User: Which surface of the target, a bacterial BFN domain-containing protein, does this nanobody cover?

Target sequence: MQEMVIYGVSFDLVGKQPIVLLKTADGNKFLPIWIGHPEAAAILMKLQGASTPRPMTHDLVTDMLGQLDAQVVRITVTELKENTFFASITVQQDGSEIEIDSRPSDAIALAVRAEAPIFAADDVIEESAIEFEGEEVNEEEIVSEFKQFLEHVTPDEFAEAEGEEET

Starting nanobody: EVQLVESGGGTVQPGGSLRLSCEVSGTSVLILSKGWDRQAPGKQRELVATIYVFGFIIYADSVKGRFAISRDKDKNTVYLEMNNLKPEDTAVYYCDVSYFYPGGVSSSRSWGQGTQVTVSS

This is the structural model for those sequences.
């Protein structure tokens, strides 16, 4: 099991689905996870510091856990089976840990809200992660591209597909 | 940065077969998927087939069962085997890749120059 960081959220133009890209915290392995449009919007809104007049679903879940004195301790991407990724949300309540099955998209959206660490099982990383053919990483180019992306991406671009899925 | 070299197009009779190949080169990118689009005269470009890094494959309904996409794990090469070709398969076929630069803040998509496939009696 390895700790992961969110490296980015983007759109797969071929499959017409959003992707969250996770990176190994200590390494150079990248795990692409296809997620739904509403979940991608929820992740992006939190990463950008945006807020809404009413709590969205993931905000509501976070509030409910807080009212029950429960804390998200971590989430783990546990398995890839038949092209589907599985995750577990580990919640602590009254000194006990409870594991809740979840889609990775929802687990990640909760993790960013709770500021909880994200993990992936070693076999998921071995099976599905990719690496740069890594001669070098230019940090200045990355920072510049990152700023341009954040200035131009909007959660509304992902929300356009929400209407199609939630009819 | 990402370069795509397509080959294998040509003219065949209906019912014939062709094999397209595309060599993908470039450094410092994370390739997410490789595939093929096509564009017939006067029509919009459409997806033909794609293969994702974890092995999942998508085909257009019009080519399912006749076309097969594959890749070479040791080379950045993707293939399209086209069997039982029909006149409606006549189009320019483009190699298509989806990828991330380092930083991961956005994805990019590139197409090759295209290779002509003509199915005529």

Expert: The site spans several strands, the loops beside them and some helical stretches, mixing hydrophobic and acidic side chains. All structures and binding effects here are computed, not measured. Numbering runs sequentially along each chain, with no antibody scheme. Each mutant is compared with the template, the best design so far.

User: What do F100G and S107N together do to binding?

Expert: Predicted binding weakens, so both are dropped. Neither the starting nanobody nor this CDR3 mutant is placed reliably on the target, so contacts cannot explain why.

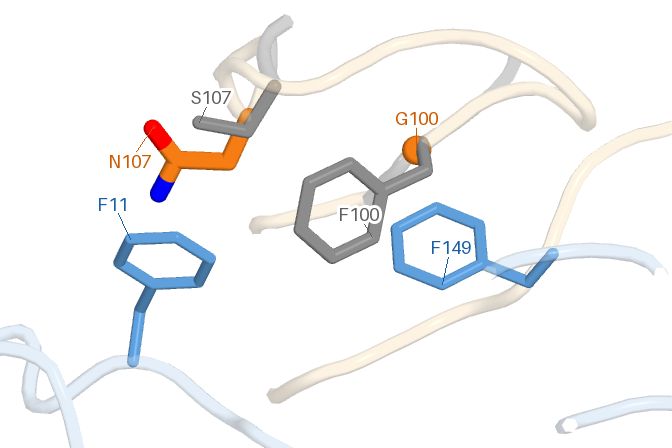
F100G and S107N near target Phe11 and Phe149, with the old binder overlaid on the new pose, old side chains gray, new ones orange and target residues blue. Dashes in these pictures mark polar contacts in a single prediction; the description keeps to bonds found in a majority of the models.

User: Where does P102I stand relative to the template?

Expert: Behind it, by prediction. This CDR3 swap also leaves the binding position uncertain, offering no explanation, and the template stays.

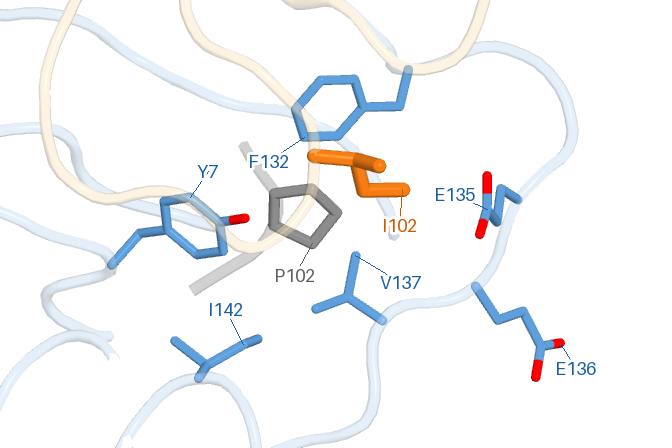
P102I with target Tyr7, Phe132 and Val137.

User: Does the binder attach better after S28G, D96L and G104M?

Expert: Yes, it is predicted to, and it now has a credible pose. Gly28 in CDR1 forms a backbone-to-backbone hydrogen bond with target Glu133. In CDR3, Met104 makes a backbone hydrogen bond to target Ser10, while Leu96 only grazes target Val14. Glycine's flexibility may help CDR1 settle, but no swap can be credited alone. All three enter the template.

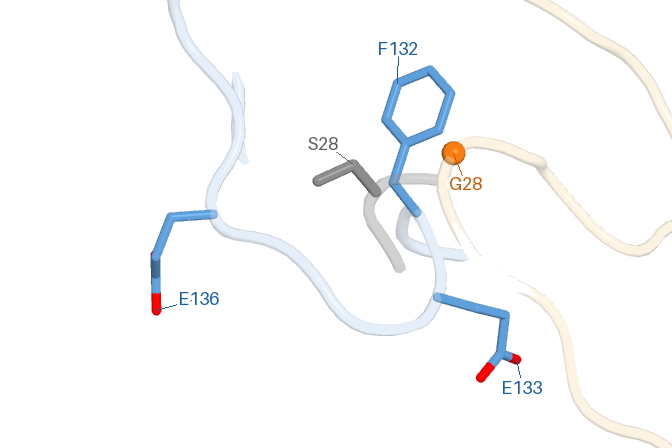
S28G with target Phe132, Glu133 and Glu136.

User: Which binds more tightly, the F54T mutant or the template?

Expert: The mutant, as modelled, so Thr54 is kept. In CDR2, Phe54 lies against target Pro32, Trp34 and Phe85; threonine exchanges Pro32 for Leu80. Binder Leu32 gains contact with target Trp34, while binder Phe56 loses it and binder Pro102 leaves target Glu145. A smaller side chain may fit this hydrophobic patch more comfortably.

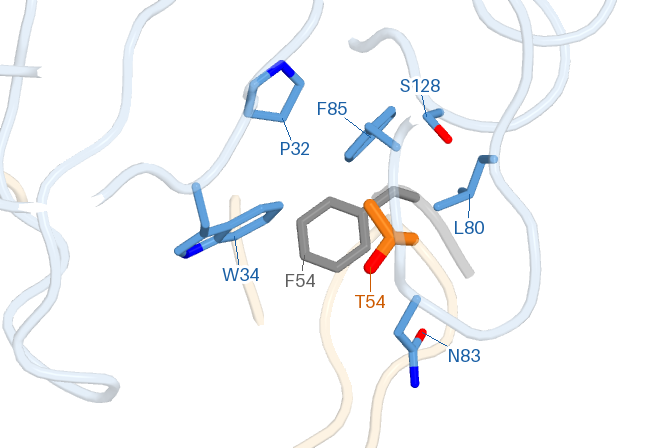
F54T with target Pro32, Trp34, Leu80 and Phe85.

User: What consequence does L30I have?

Expert: Predicted binding becomes much weaker, and Leu30 stays. This CDR1 leucine nestles against target Phe30, Ile130, Glu131 and Phe132, whereas the mutant has no dependable pose. Isoleucine is similarly hydrophobic but branches nearer the backbone, which suggests that shape matters here.

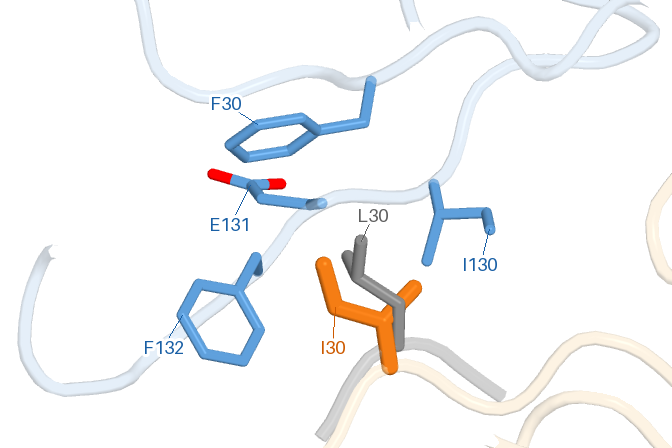
L30I with target Phe30, Ile130, Glu131 and Phe132.

User: How does a mutant with S98Q and P102V rank?

Expert: Ahead in the predictions, and both CDR3 swaps carry forward. Ser98 only brushes target Asp12 and Val14. The longer Gln98 rests against both and hydrogen-bonds to Asp12 and the backbone of target Leu13. Val102 meets target Phe132 as proline does, and binder Arg109 loses target Val14. The new hydrogen bonds plausibly help, though the swaps are not tested separately.

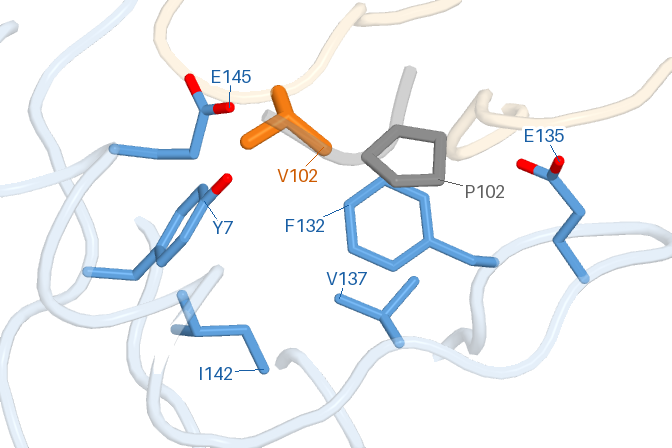
P102V with target Tyr7, Phe132 and Val137.

User: Is attachment better with F56Q and V105G?

Expert: No, it is predicted to be about as before, so neither is kept. Gln56 in CDR2 contacts target Asn83 as phenylalanine does. In CDR3, Gly105 retains valine's backbone hydrogen bond to target Ser10 but loses target Phe149, while binder Val102 picks up target Glu141. The backbone bond may matter more than the side chain at 105.

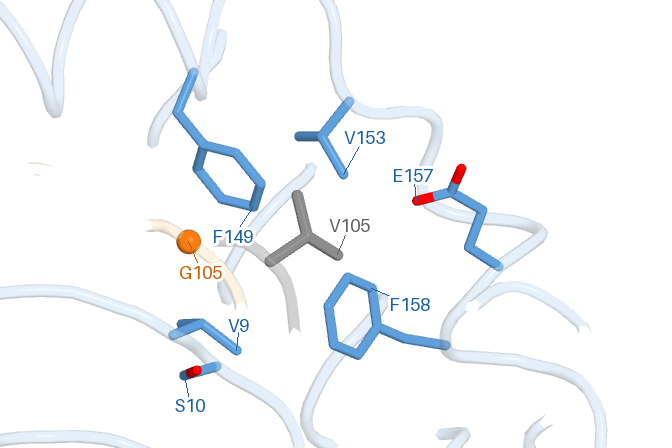
V105G with target Val9, Ser10 and Phe149.

User: Which is tighter, the template or L96D, which restores the starting residue?

Expert: The mutant is the tighter one computationally, so Asp96 returns to the template. Either residue only skims target Val14, but binder Ser107 gains contact with target Leu13, and binder Arg109 regains Val14. The benefit may be indirect, through the way CDR3 sits. It also suggests that D96L was not what helped the earlier triple mutant.

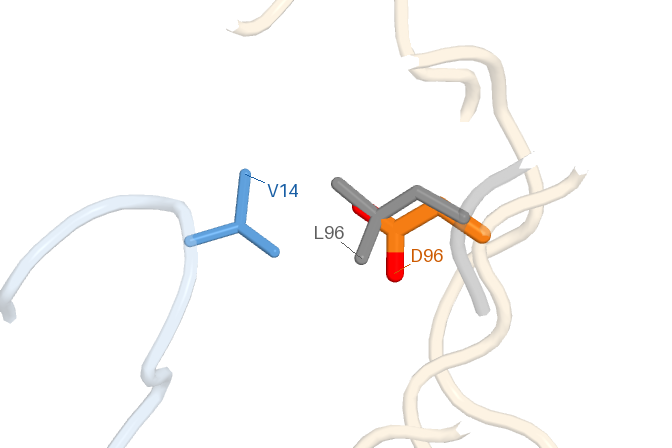
L96D with target Val14.

User: What does F56Q do alone?

Expert: Predicted binding is essentially unchanged, and Phe56 stays. Both side chains lie against target Asn83, so that polar loop residue does not appear to need an aromatic partner.

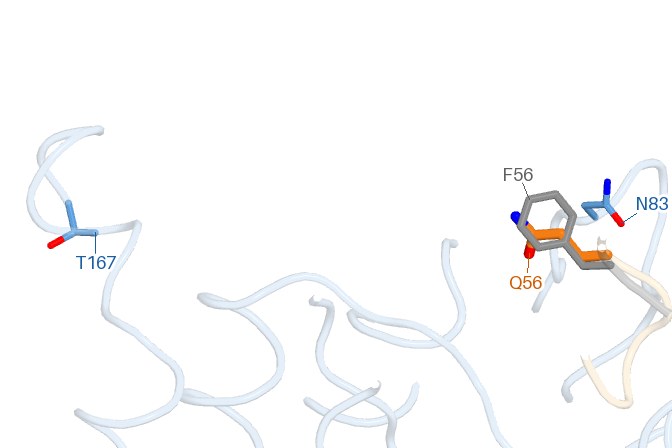
F56Q with target Asn83 and Thr167.

User: Where does S33Y stand?

Expert: Far behind the template in the predictions, so it is discarded. Ser33 in CDR1 hardly reaches target Val14, while tyrosine presses against it. However, binder Gln98 trades its hydrogen bond to target Asp12 for one to the target's Phe11 backbone. Binder Ser107 loses its own bond to that backbone and its contact with target Leu13. The large ring probably crowds CDR3 out of position.

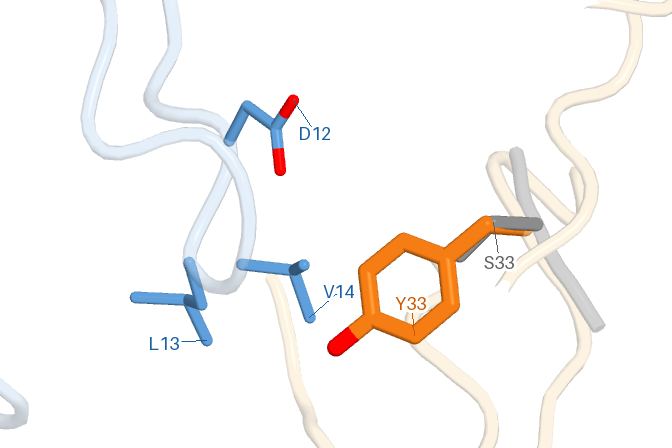
S33Y with target Asp12, Leu13 and Val14.

User: Does Y52K improve attachment?

Expert: No, the modelled attachment is far poorer, and Tyr52 stays. This CDR2 tyrosine lies against target Asp12 and Trp34 and hydrogen-bonds to Asp12 and the target's Gly15 backbone. Lysine keeps only Trp34. Elsewhere, binder Val53 gains Trp34 and binder Val105 gains a backbone bond with target Phe11, while binder Leu32 and Ser107 lose contacts. A positive charge near Asp12 apparently cannot replace a rigid ring with a well-placed hydroxyl.

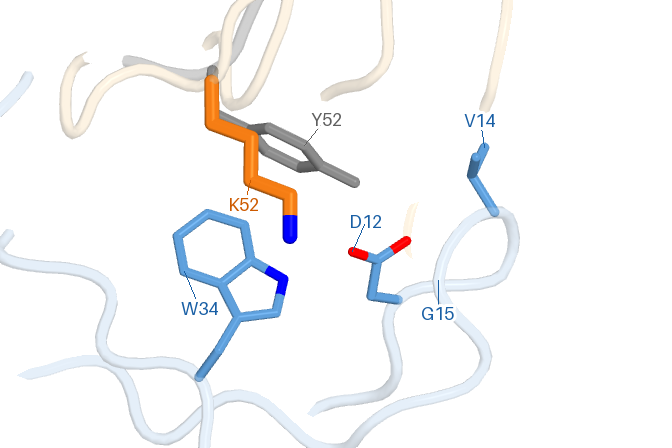
Y52K with target Asp12, Gly15 and Trp34.

User: Which binds more tightly, V102W or the template?

Expert: Neither; their predicted binding looks equivalent, and Val102 remains. Tryptophan keeps valine's contact with target Phe132 and extends to Val137, Asn138 and Glu141. Meanwhile, binder Ile31 loses target Glu133 and binder Ser107 loses target Leu13, which may offset the wider coverage.

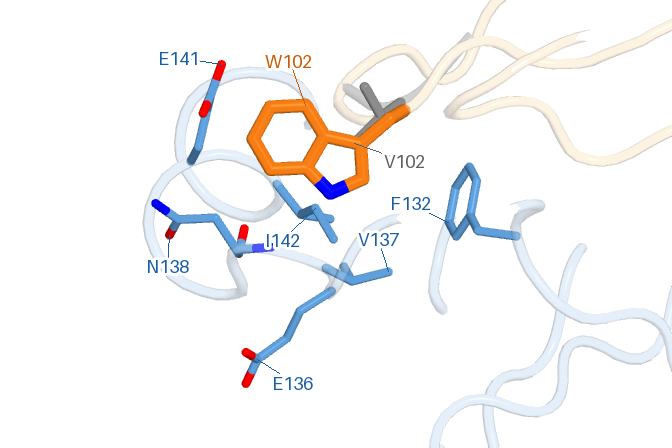
V102W with target Phe132, Val137, Asn138 and Glu141.

User: What is the effect of F100W?

Expert: Computed binding stays about the same, so the template does too. Phe100 in CDR3 rests on target Ser10 and Leu21. Tryptophan keeps those, reaches target Ile19 and hydrogen-bonds to Ser10. The contacts do not explain why these additions bring no gain.

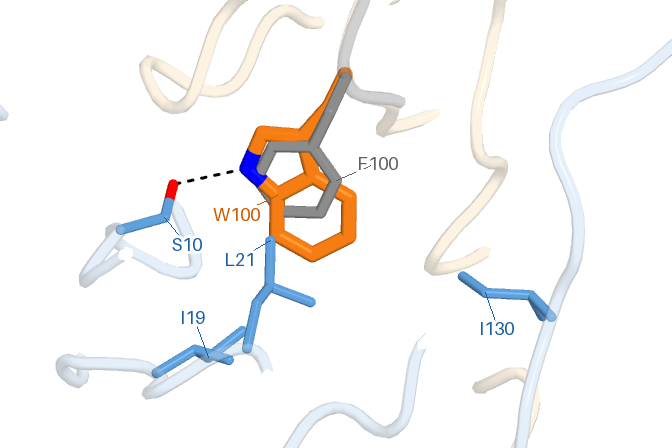
F100W with target Ser10, Ile19 and Leu21.

User: And where does F100I stand?

Expert: Ahead of the template by prediction, so Ile100 is adopted. It makes only glancing contact with target Ser10, Leu21 and Phe132, less than phenylalanine's close fit on the first two. Binder Val105 gains packing with Ser10, while binder Leu32 loses target Ile19, Pro32 and Trp34. Removing the ring may let CDR3 settle against the strand, but the contacts give no clear reason.

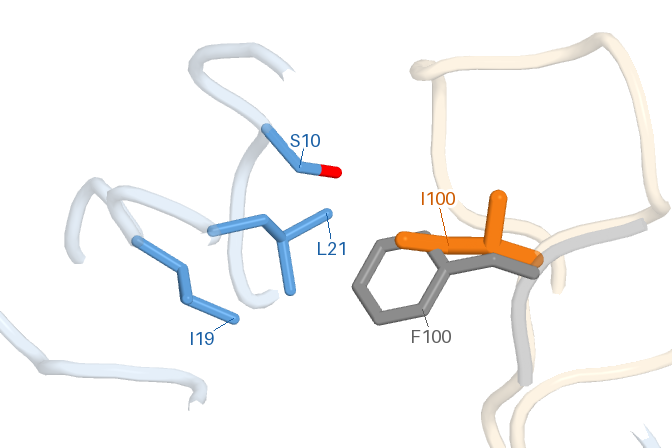
F100I with target Ser10, Ile19 and Leu21.

User: Does the binder attach better after L30V?

Expert: No, it is expected to attach far less well, and Leu30 is retained. Of leucine's target partners, the shorter valine keeps only Ile130. Binder Gly28, Val29 and Asn76 all lose their hydrogen bonds to target Glu133, despite new CDR3 contacts with target Val14 and Tyr7. Leucine seems to anchor CDR1 where those bonds can form.

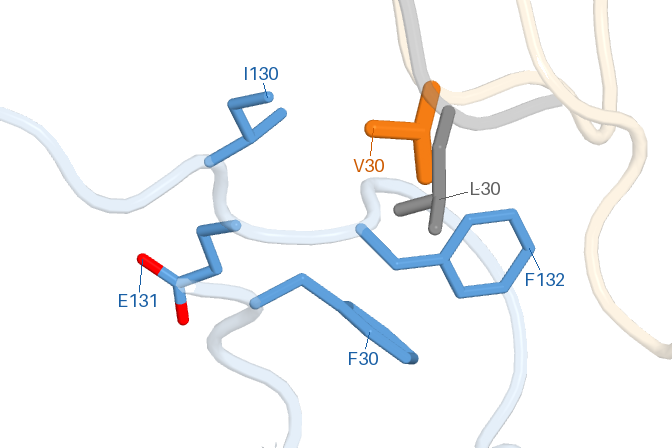
L30V with target Phe30, Ile130, Glu131 and Phe132.

User: Which is tighter, the template or a mutant with L30E and G103A?

Expert: The template, by a wide predicted margin, so both swaps are dropped. Glu30 still meets target Ile130 and Phe132 but loses Phe30 and Glu131, and the same bonds to target Glu133 vanish. Binder Leu32 and Gln98 gain some packing. Ala103 in CDR3, like glycine, just skims target Tyr7 and Glu145. A carboxylate plausibly suits this hydrophobic, acid-flanked spot poorly, though its effect is not isolated.

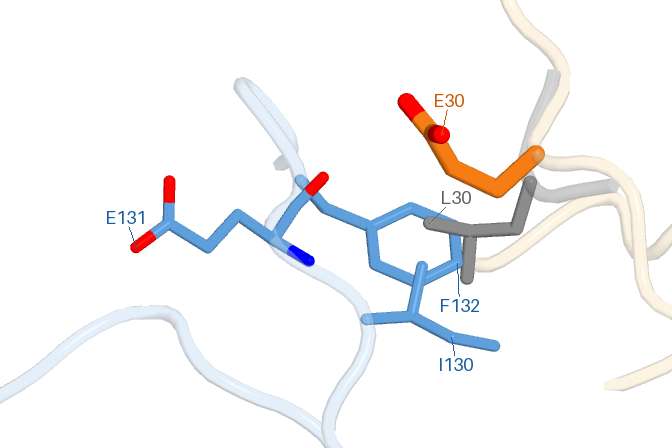
L30E with target Ile130, Glu131 and Phe132, with the old binder overlaid on the new pose.

User: Which design is best overall?

Expert: The template carrying S28G, F54T, S98Q, F100I, P102V and G104M. Its predicted binding is far better than that of the starting nanobody, and its interface is modelled with confidence.

Its sequence is: EVQLVESGGGTVQPGGSLRLSCEVSGTGVLILSKGWDRQAPGKQRELVATIYVTGFIIYADSVKGRFAISRDKDKNTVYLEMNNLKPEDTAVYYCDVQYIYVGMVSSSRSWGQGTQVTVSS

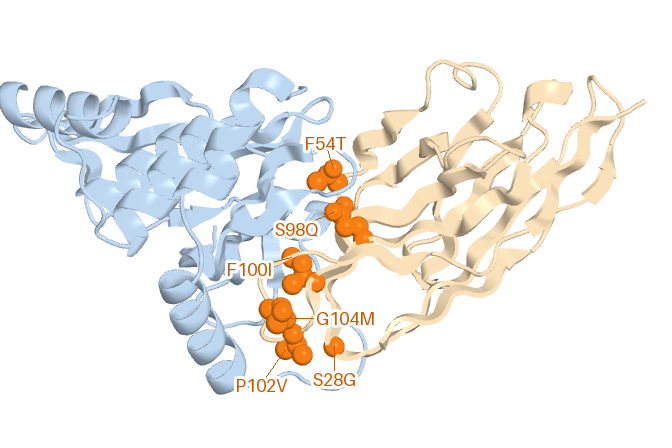
The final complex, with the target pale blue, the binder pale orange and side chains that differ from the start as orange spheres.

User: What does this target want from a binder?

Expert: The predictions favor leucine at binder position 30, against target Phe30, Ile130 and Phe132, with binder Gly28, Val29 and framework Asn76 hydrogen-bonding to target Glu133. Around target Asp12, they favor the ring and hydroxyl of binder Tyr52 and, probably, the amide of Gln98. Binder Met104, Val105 and Ser107 add backbone hydrogen bonds along the target strand from Tyr7 to Phe11.

Modest side chains are favored elsewhere in the binder: serine at 33, threonine at 54 beside target Trp34 and Phe85, and isoleucine at 100. Aspartate fares better than leucine at 96, while 56 tolerates glutamine and 102 tolerates tryptophan. The predictions argue against replacing Leu30 even with a close relative, putting lysine at 52 or a bulky ring at 33, and assuming that more contact means tighter binding.